Fitting a nanobody to a GIY-YIG domain protein

A surface that mixes oily and charged side chains poses two problems at once: a binder has to shield the nonpolar parts from water without burying charges that lack a partner. This site, on a GIY-YIG domain-containing protein from unclassified Elusimicrobiota, is such a surface, with leucine, methionine and alanine alongside arginine and glutamate.

Target: MFRIILSERRYRFQPEALRAHAPRRPGVYLLLAGDGGAPKVLYVGAAIPGRGETVYAALAGHLMGNLRPNKTDLLKHARDLYFEFLAEADVSAPEDYLDIAGALAARTPPCIKPPGKGLASGRYDSVSLEVS

Starting nanobody: QVKLQESGGGLVQPGESLTLSCAVSVRISSIFIMGWYRQAPGKQREMVASIFNDSDPFYLDSVKGRFTVSRDNTKNTVKLQMNSLKPEDTAIYYCNAERVSPFKSAEYWGQGTQVTVSS

Structure prediction before any mutation:
């Protein structure tokens, strides 16, 4: 079981909000559709420690089209785009972020699945989350 | 290594215009976020304008309608057209480039160019 804290709020998926709020550190992020009800998860991704990766650079890549889904792909599913990220997590290994992302995706299946094998390290038979 | 060199700063009267230029030592491609920041004495550095790839530029509210950022990828330059200059625009202006690759980024800064609007 991983104890996690998500970002205080959902931020608009726009250049200013990315620069102001997206962490320049590894972690897990979500791309979300609109509001006015339960938010729809469009995509879940992870930036892995030890690889020089950051949530900010991943989100910027999605916005600029360096990563799929890009903004065009996301707008096929929603008019209004937002992001959230993992503020804190009780991880013991860098790969644990993949398992956290996979567990988040299992809770609310994203409209767009990550390419390849997806979000699992293979280190655990099952993954559960305690969200604060 | 990306190197940035600003030019076009100077001393002007209120209401006049200046064009800042930033020469970039490498080809500017769609993976670069280009921007202009400024820092006045005793104040924190603030973003003035930013341009993501081909998307609409972002501008600081106090410069909207007066400043225009543009990039010319064939000449490897970024420009800031500053119209209707005010004494409050007096600052050192810095060019910024951020290279975004999958999951990674690197940020580069120029040395800055002084803009002074006399009163």
């Amino acid at each position: 079981m991983f104890r996690i804290i998500l970002s205080e709020r959902r931020y608009r998926f726009q250049p200013e909000a990315l620069r102001a709020h997206a962490p320049r550190r590894p972690g897990v992020y979500l791309l979300l559709a609109g509001d006015g009800g339960a938010p729809k998860v469009l995509y879940v991704g992870a930036a892995i420690p030890g690889r020089g990766e950051t949530v900010y650079a991943a989100l910027a890549g999605h916005l600029m089209g360096n990563l799929r889904p890009n903004k065009t792909d996301l707008l096929k599913h929603a008019r209004d785009l937002y992001f959230e990220f993992l503020a804190e997590a009780d991880v013991s290994a860098p790969e644990d972020y993949l398992d956290i992302a996979g567990a988040l995706a299992a809770r609310t299946p994203p409209c767009i699945k990550p390419p390849g094998k997806g979000l699992a390290s293979g280190r655990y038979d099952s993954v559960s989350l305690e969200v604060s | 290594q990306v190197k940035l060199q600003e030019s076009g700063g100077g001393l002007v009267q209120p209401g006049e215009s200046l064009t800042l230029s930033c020469a970039v030592s490498v080809r500017i491609s769609s993976i670069f976020i280009m921007g202009w920041y400024r820092q006045a004495p005793g104040k924190q550095r603030e973003m003035v304008a930013s341009i993501f790839n081909d998307s609409d530029p972002f501008y600081l509210d106090s410069v909207k309608g007066r400043f225009t950022v543009s990039r010319d990828n064939t000449k490897n330059t970024v420009k800031l057209q500053m119209n209707s200059l005010k004494p409050e625009d007096t600052a050192i202006y810095y060019c910024n480039a951020e290279r975004v690759s999958p999951f990674k980024s690197a940020e580069y800064w120029g040395q800055g160019t002084q803009v002074t609007v006399s009163s």

Every structure and outcome here is a computer model's view of the interface, not a lab measurement. Each mutant is built on and compared with the best design so far, called the reference. Mutations are always in the binder, and numbering runs sequentially along each chain.

Q: Is the F52Y/V100S mutant predicted to out-bind the reference?

A: No, it falls far short. In the reference, F52 in CDR2 rests against the target's P15, L63 and M64, while V100 in CDR3 meets target A60 and M64. The mutant has no reliable pose. Both mutations bring hydroxyls toward nonpolar surface, which may be costly, but their effects cannot be separated.

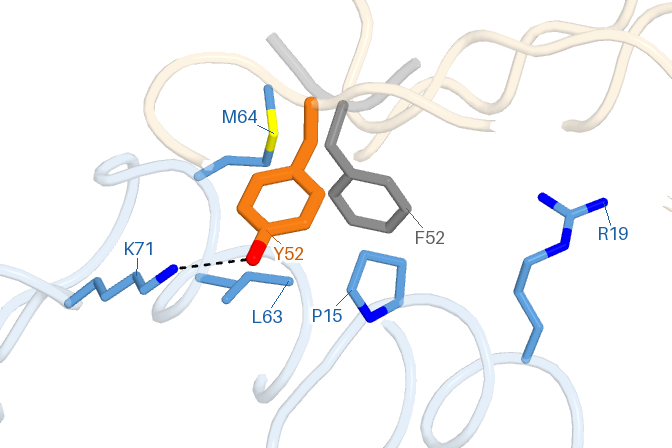
F52Y, with the old side chain gray, the new one orange, and target P15, R19, L63, M64 and K71 blue. In every panel, a dashed line is a polar contact in that particular model; only those that persist from model to model count as bonds in the text.

Q: Is predicted binding lost with F32D?

A: Yes, it declines sharply. F32 in CDR1 only grazes the target's M64, yet with aspartate the model cannot place the binder convincingly. So slight a contact does not explain the loss, though a charge may be unwelcome beside methionine.

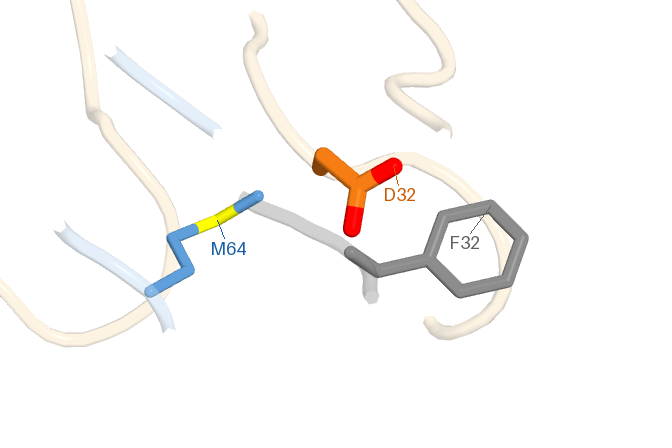
F32D beside target M64.

Q: How does F103L alter the modelled interaction?

A: It is greatly diminished. F103 in CDR3 lies against target A47, E53, A58 and L67, and forms a backbone hydrogen bond with target T54. Leucine leaves the pose uncertain, perhaps because a branched chain cannot replace a broad, flat ring.

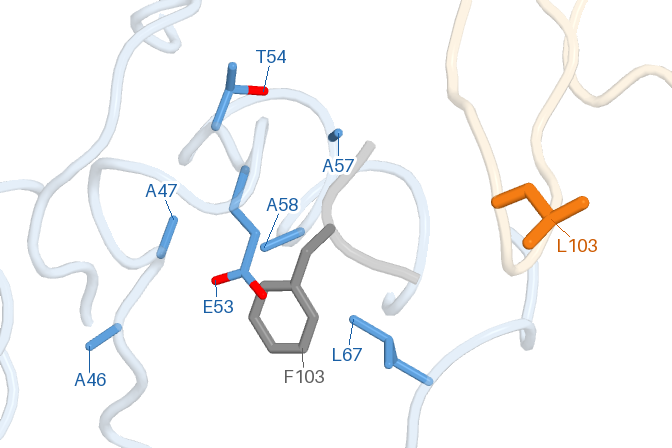
F103L laid onto the reference pose, among target A47, E53, T54, A58 and L67.

Q: Is the nanobody expected to bind worse after E98G?

A: Yes, far worse. E98 in CDR3 forms a salt bridge with target R24, and both touches and hydrogen-bonds to target Y56. Glycine has no side chain for these jobs and may also loosen the loop. No dependable pose emerges.

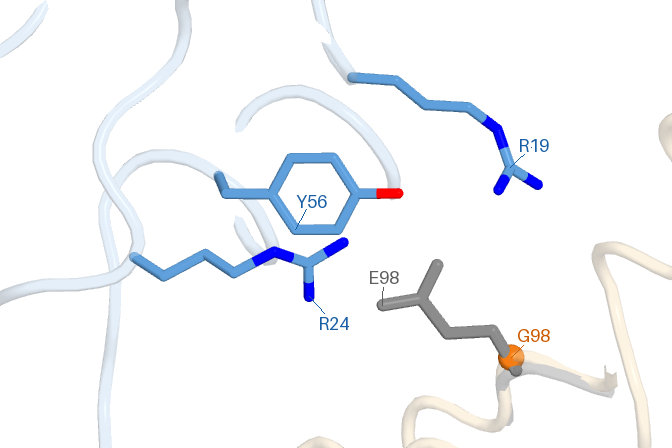
E98G laid onto the reference pose, with target R19, R24 and Y56.

Q: Can F52R/F58L beat the reference in predicted binding?

A: No, it falls well behind, with no trustworthy pose. These CDR2 mutations remove one ring from target P15, L63 and M64 and another from target E16. Arginine seems ill suited to the oily patch, but either mutation could be responsible.

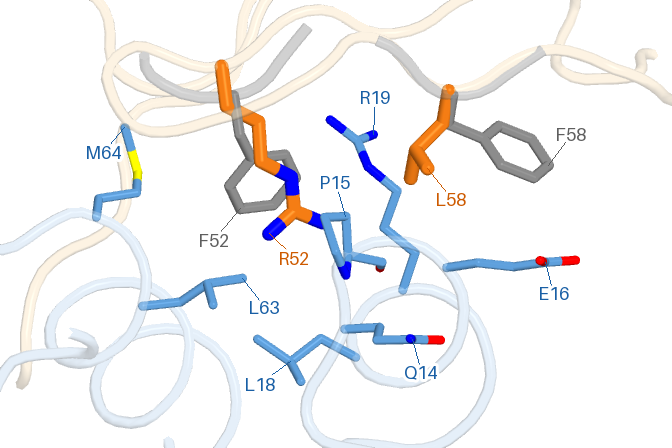
F52R/F58L laid onto the reference pose, near target P15, E16, L63 and M64.

Q: Does F58K cost the nanobody predicted binding?

A: No, it gains, and this mutant becomes the reference. Lysine lies against target E16 as phenylalanine did, and plausibly helps by offering an opposite charge, although no salt bridge appears. Elsewhere, binder F32 picks up target P15, A60 and L63, while binder I33 and M47 lose touch with target M64 and R19, respectively.

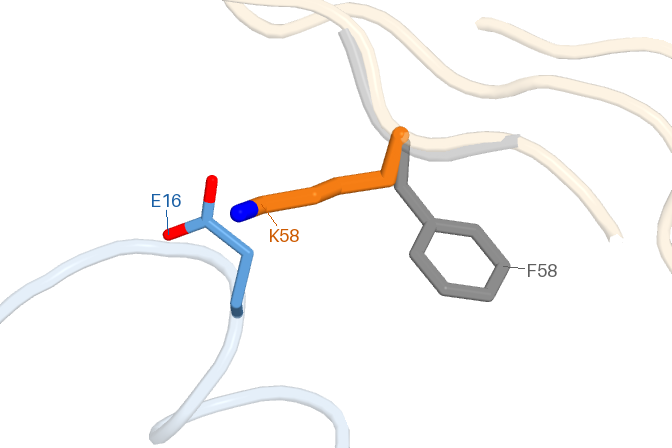
F58K beside target E16, with the old binder laid onto the new pose.

Q: What does P102V do to the computed interaction?

A: It weakens it severely. P102 in CDR3 leans on target L67, and valine gives no settled pose. Since valine is also nonpolar, the loss may reflect loop shape more than oiliness.

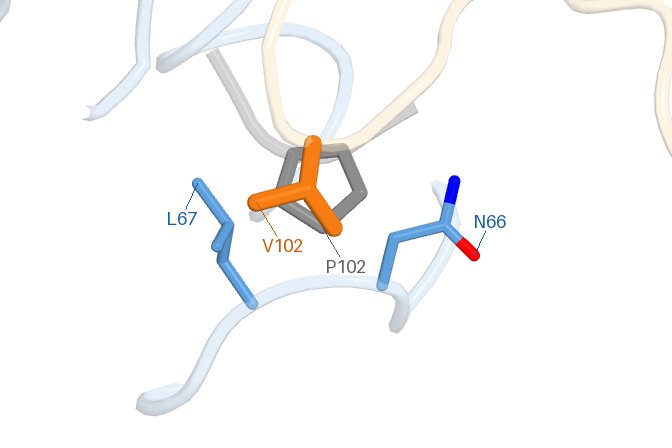
P102V near target N66 and L67.

Q: Does P102Y make for a worse binder in the model?

A: No, it does about the same, and proline stays. Tyrosine keeps the contact with target L67, so proline is not essential. Valine's branching next to the backbone may be what the loop dislikes.

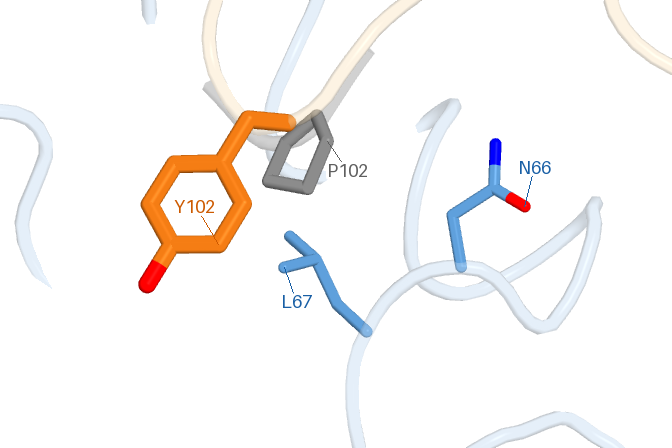
P102Y near target N66 and L67.

Q: Is F103Y expected to out-bind the reference?

A: No, it falls far short. Phenylalanine sits among target A47, E53, A58 and L67, whereas the tyrosine mutant cannot be placed with confidence. Only a hydroxyl is added, and the contacts do not show why it costs so much in this sequence.

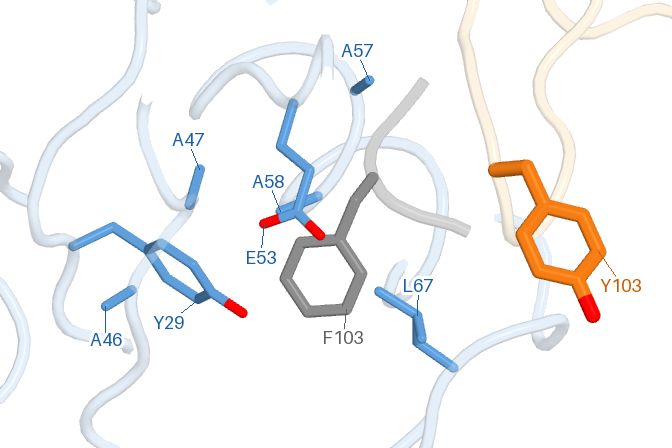
F103Y laid onto the reference pose, among target Y29, A47, E53, A58 and L67.

Q: Is modelled binding lost with F103E?

A: Yes, it drops steeply, leaving no reliable pose. Glutamate replaces the ring with a negative charge, probably a poor match for both the target's nonpolar residues here and its E53.

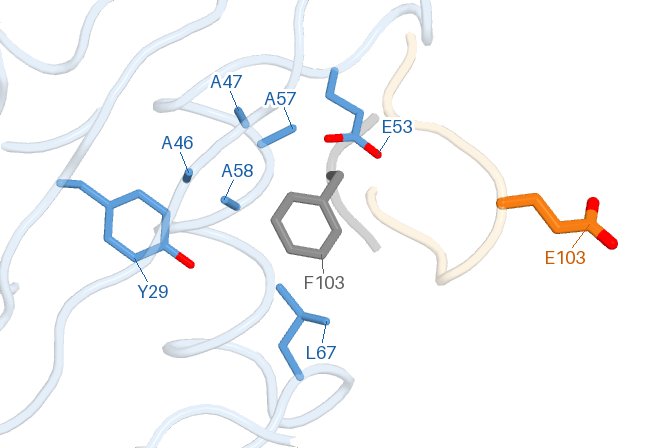
F103E laid onto the reference pose, among target A47, E53, A58 and L67.

Q: How does K58T change the predicted interaction?

A: It leaves it essentially unaltered, and lysine stays. Threonine still touches target E16, so a positive charge is not required here. Binder F32 gives up target P15, A60 and L63, perhaps offset by binder I33 regaining target M64 and binder K104 reaching target E53.

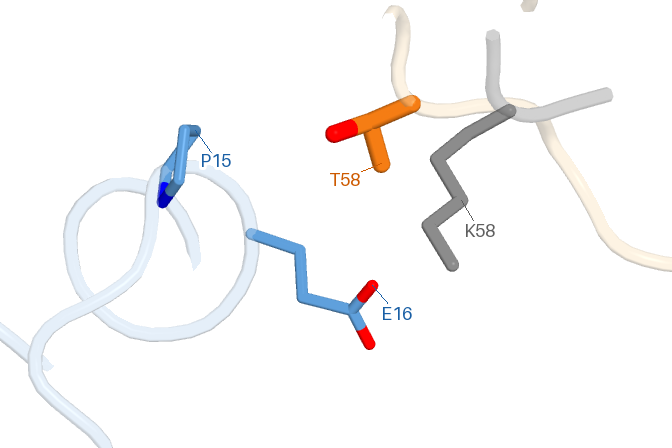
K58T beside target P15 and E16.

Q: Is the nanobody predicted to bind worse after D56E/F103L?

A: Yes, much worse, and its pose is uncertain. D56 in CDR2 only brushes target E16, while binder F103 has several partners. Losing that ring is the likelier cause, since F103L alone is damaging in the starting design.

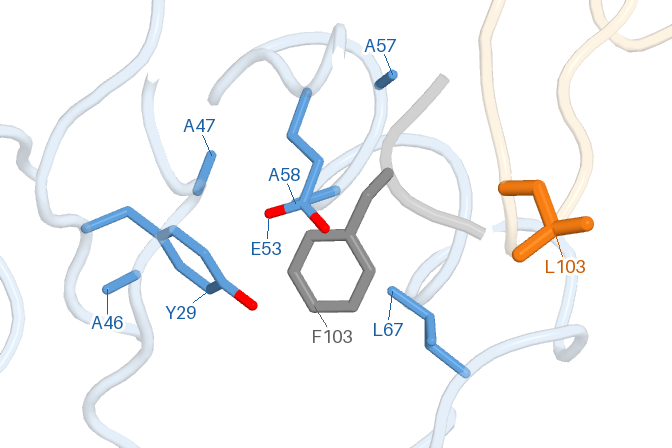
F103L from this pair, laid onto the reference pose among target A47, E53, A58 and L67.

Q: Can N53F out-bind the reference in the model?

A: Yes, it can, and it becomes the reference. This CDR2 asparagine has no consistent partner, whereas phenylalanine reaches target M64, probably covering more oily surface. Binder F32 gains target L18, and binder S50 hydrogen-bonds to target R19. Binder F52 trades target L63 for E16, which binder K58 releases.

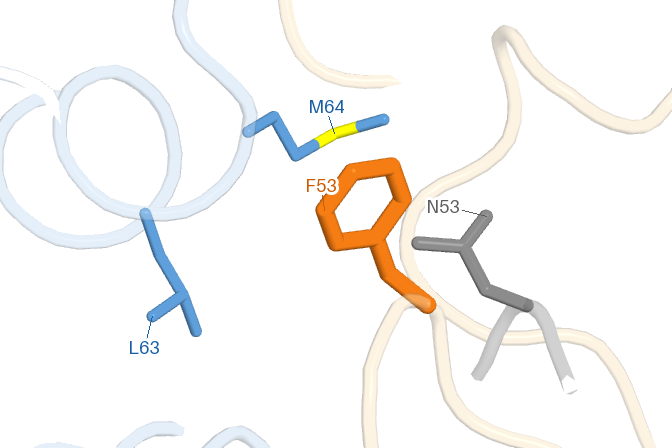
N53F beside target L63 and M64.

Q: Does predicted binding suffer with F32N?

A: Yes, heavily. Binder F32 now spans target P15, L18, Y56, A60, L63 and M64, and asparagine keeps only M64. Binder F52 and V100 gain contacts on that patch but lose others. As with aspartate, a small polar group seems unable to stand in for the ring.

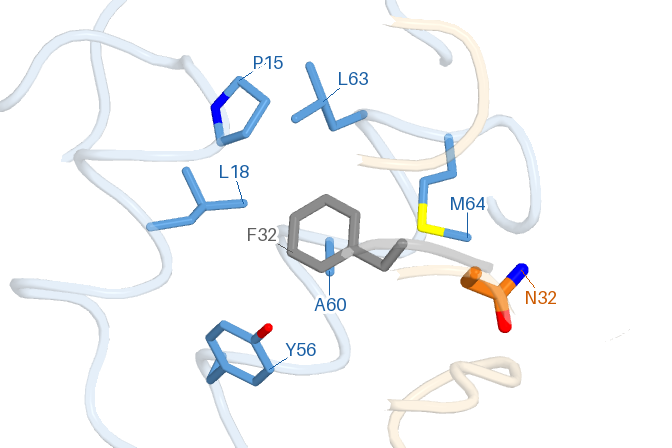
F32N among target P15, L18, Y56, A60, L63 and M64.

Q: How does S55A affect the modelled interaction?

A: It makes little difference, and serine stays. This CDR2 position swaps a hydrogen bond to target E16 for nonpolar contact with target P15, apparently an even trade.

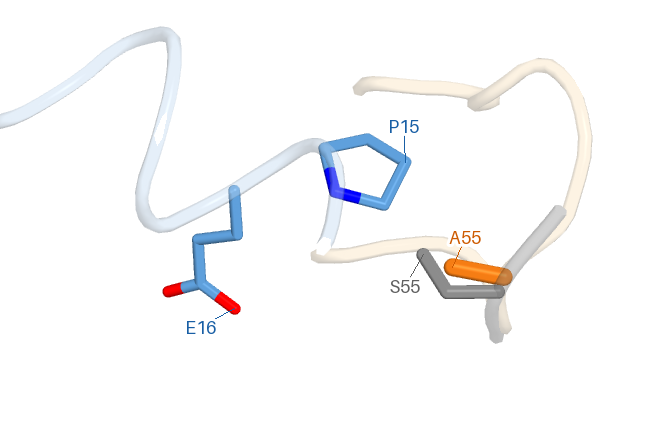
S55A beside target P15 and E16.

Q: Is E98D expected to make a worse binder?

A: Yes, a far worse one. Aspartate keeps the contacts with target Y56, but its salt bridge goes to target R19 instead of R24. Binder V100 loses its backbone hydrogen bond to target N66, and binder P102 gains one with target E53. The shorter side chain may pull CDR3 out of position.

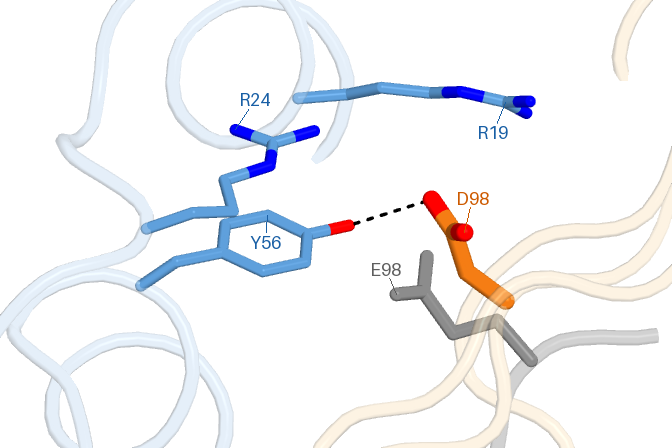
E98D with target R19, R24 and Y56.

Q: Can P57T/F103Y surpass the reference in predicted binding?

A: Yes, it can, and both mutations are kept. Position 57 in CDR2 has no consistent target contact before or after, and binder Y103 retains the phenylalanine's partners. Binder F53 gains target L63 as binder F32 loses it. Binder K58 forms a salt bridge with target E16, although binder D56 brings a like charge close, and binder S50 and S55 lose their hydrogen bonds to the target. F103Y alone fares badly in an earlier reference, so P57T, the intervening N53F or both may help accommodate it. Neither new mutation can take sole credit.

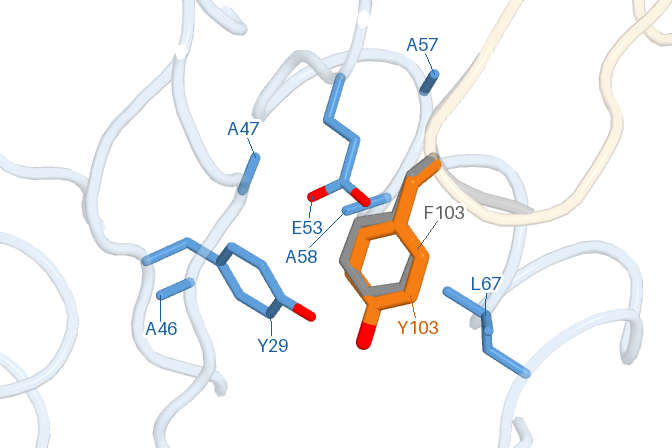
F103Y among target Y29, A47, E53, A58 and L67.

The best design overall carries N53F/P57T/F58K/F103Y. It has a confidently modelled interface and is predicted to bind far better than the starting nanobody.

Final nanobody: QVKLQESGGGLVQPGESLTLSCAVSVRISSIFIMGWYRQAPGKQREMVASIFFDSDTKYLDSVKGRFTVSRDNTKNTVKLQMNSLKPEDTAIYYCNAERVSPYKSAEYWGQGTQVTVSS

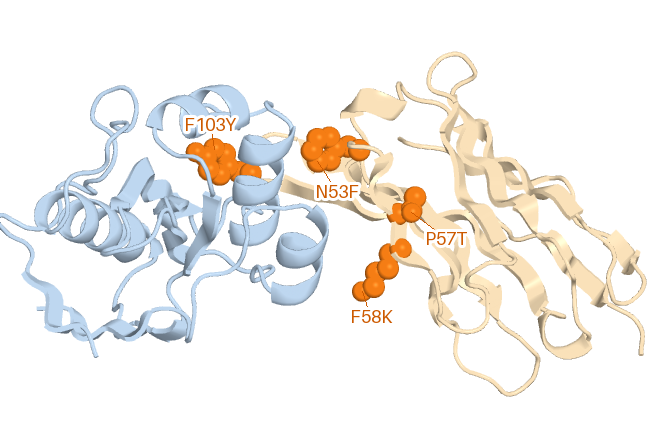
The final complex, with the target pale blue, the binder pale orange and side chains that differ from the start as orange spheres.

For this target, the predictions favor aromatic rings at binder positions 32, 52 and 53, covering the helical patch around target P15, L63 and M64. Small polar or acidic residues at binder 32 are best avoided. The case for binder F52 is less direct, since it changes only in double mutants. Facing target E16, binder 58 does better with lysine than phenylalanine, and threonine serves about as well as lysine.

In CDR3, the predictions favor glutamate at 98, long enough to reach target R24, over aspartate or glycine. Binder V100 supplies nonpolar contact with target A60 and M64, though it is never tested alone. Binder 102 accepts proline or tyrosine against target L67, but not valine. Binder 103 calls for an aromatic ring, with tyrosine favored only alongside the CDR2 mutations, and leucine and glutamate are the ones to avoid.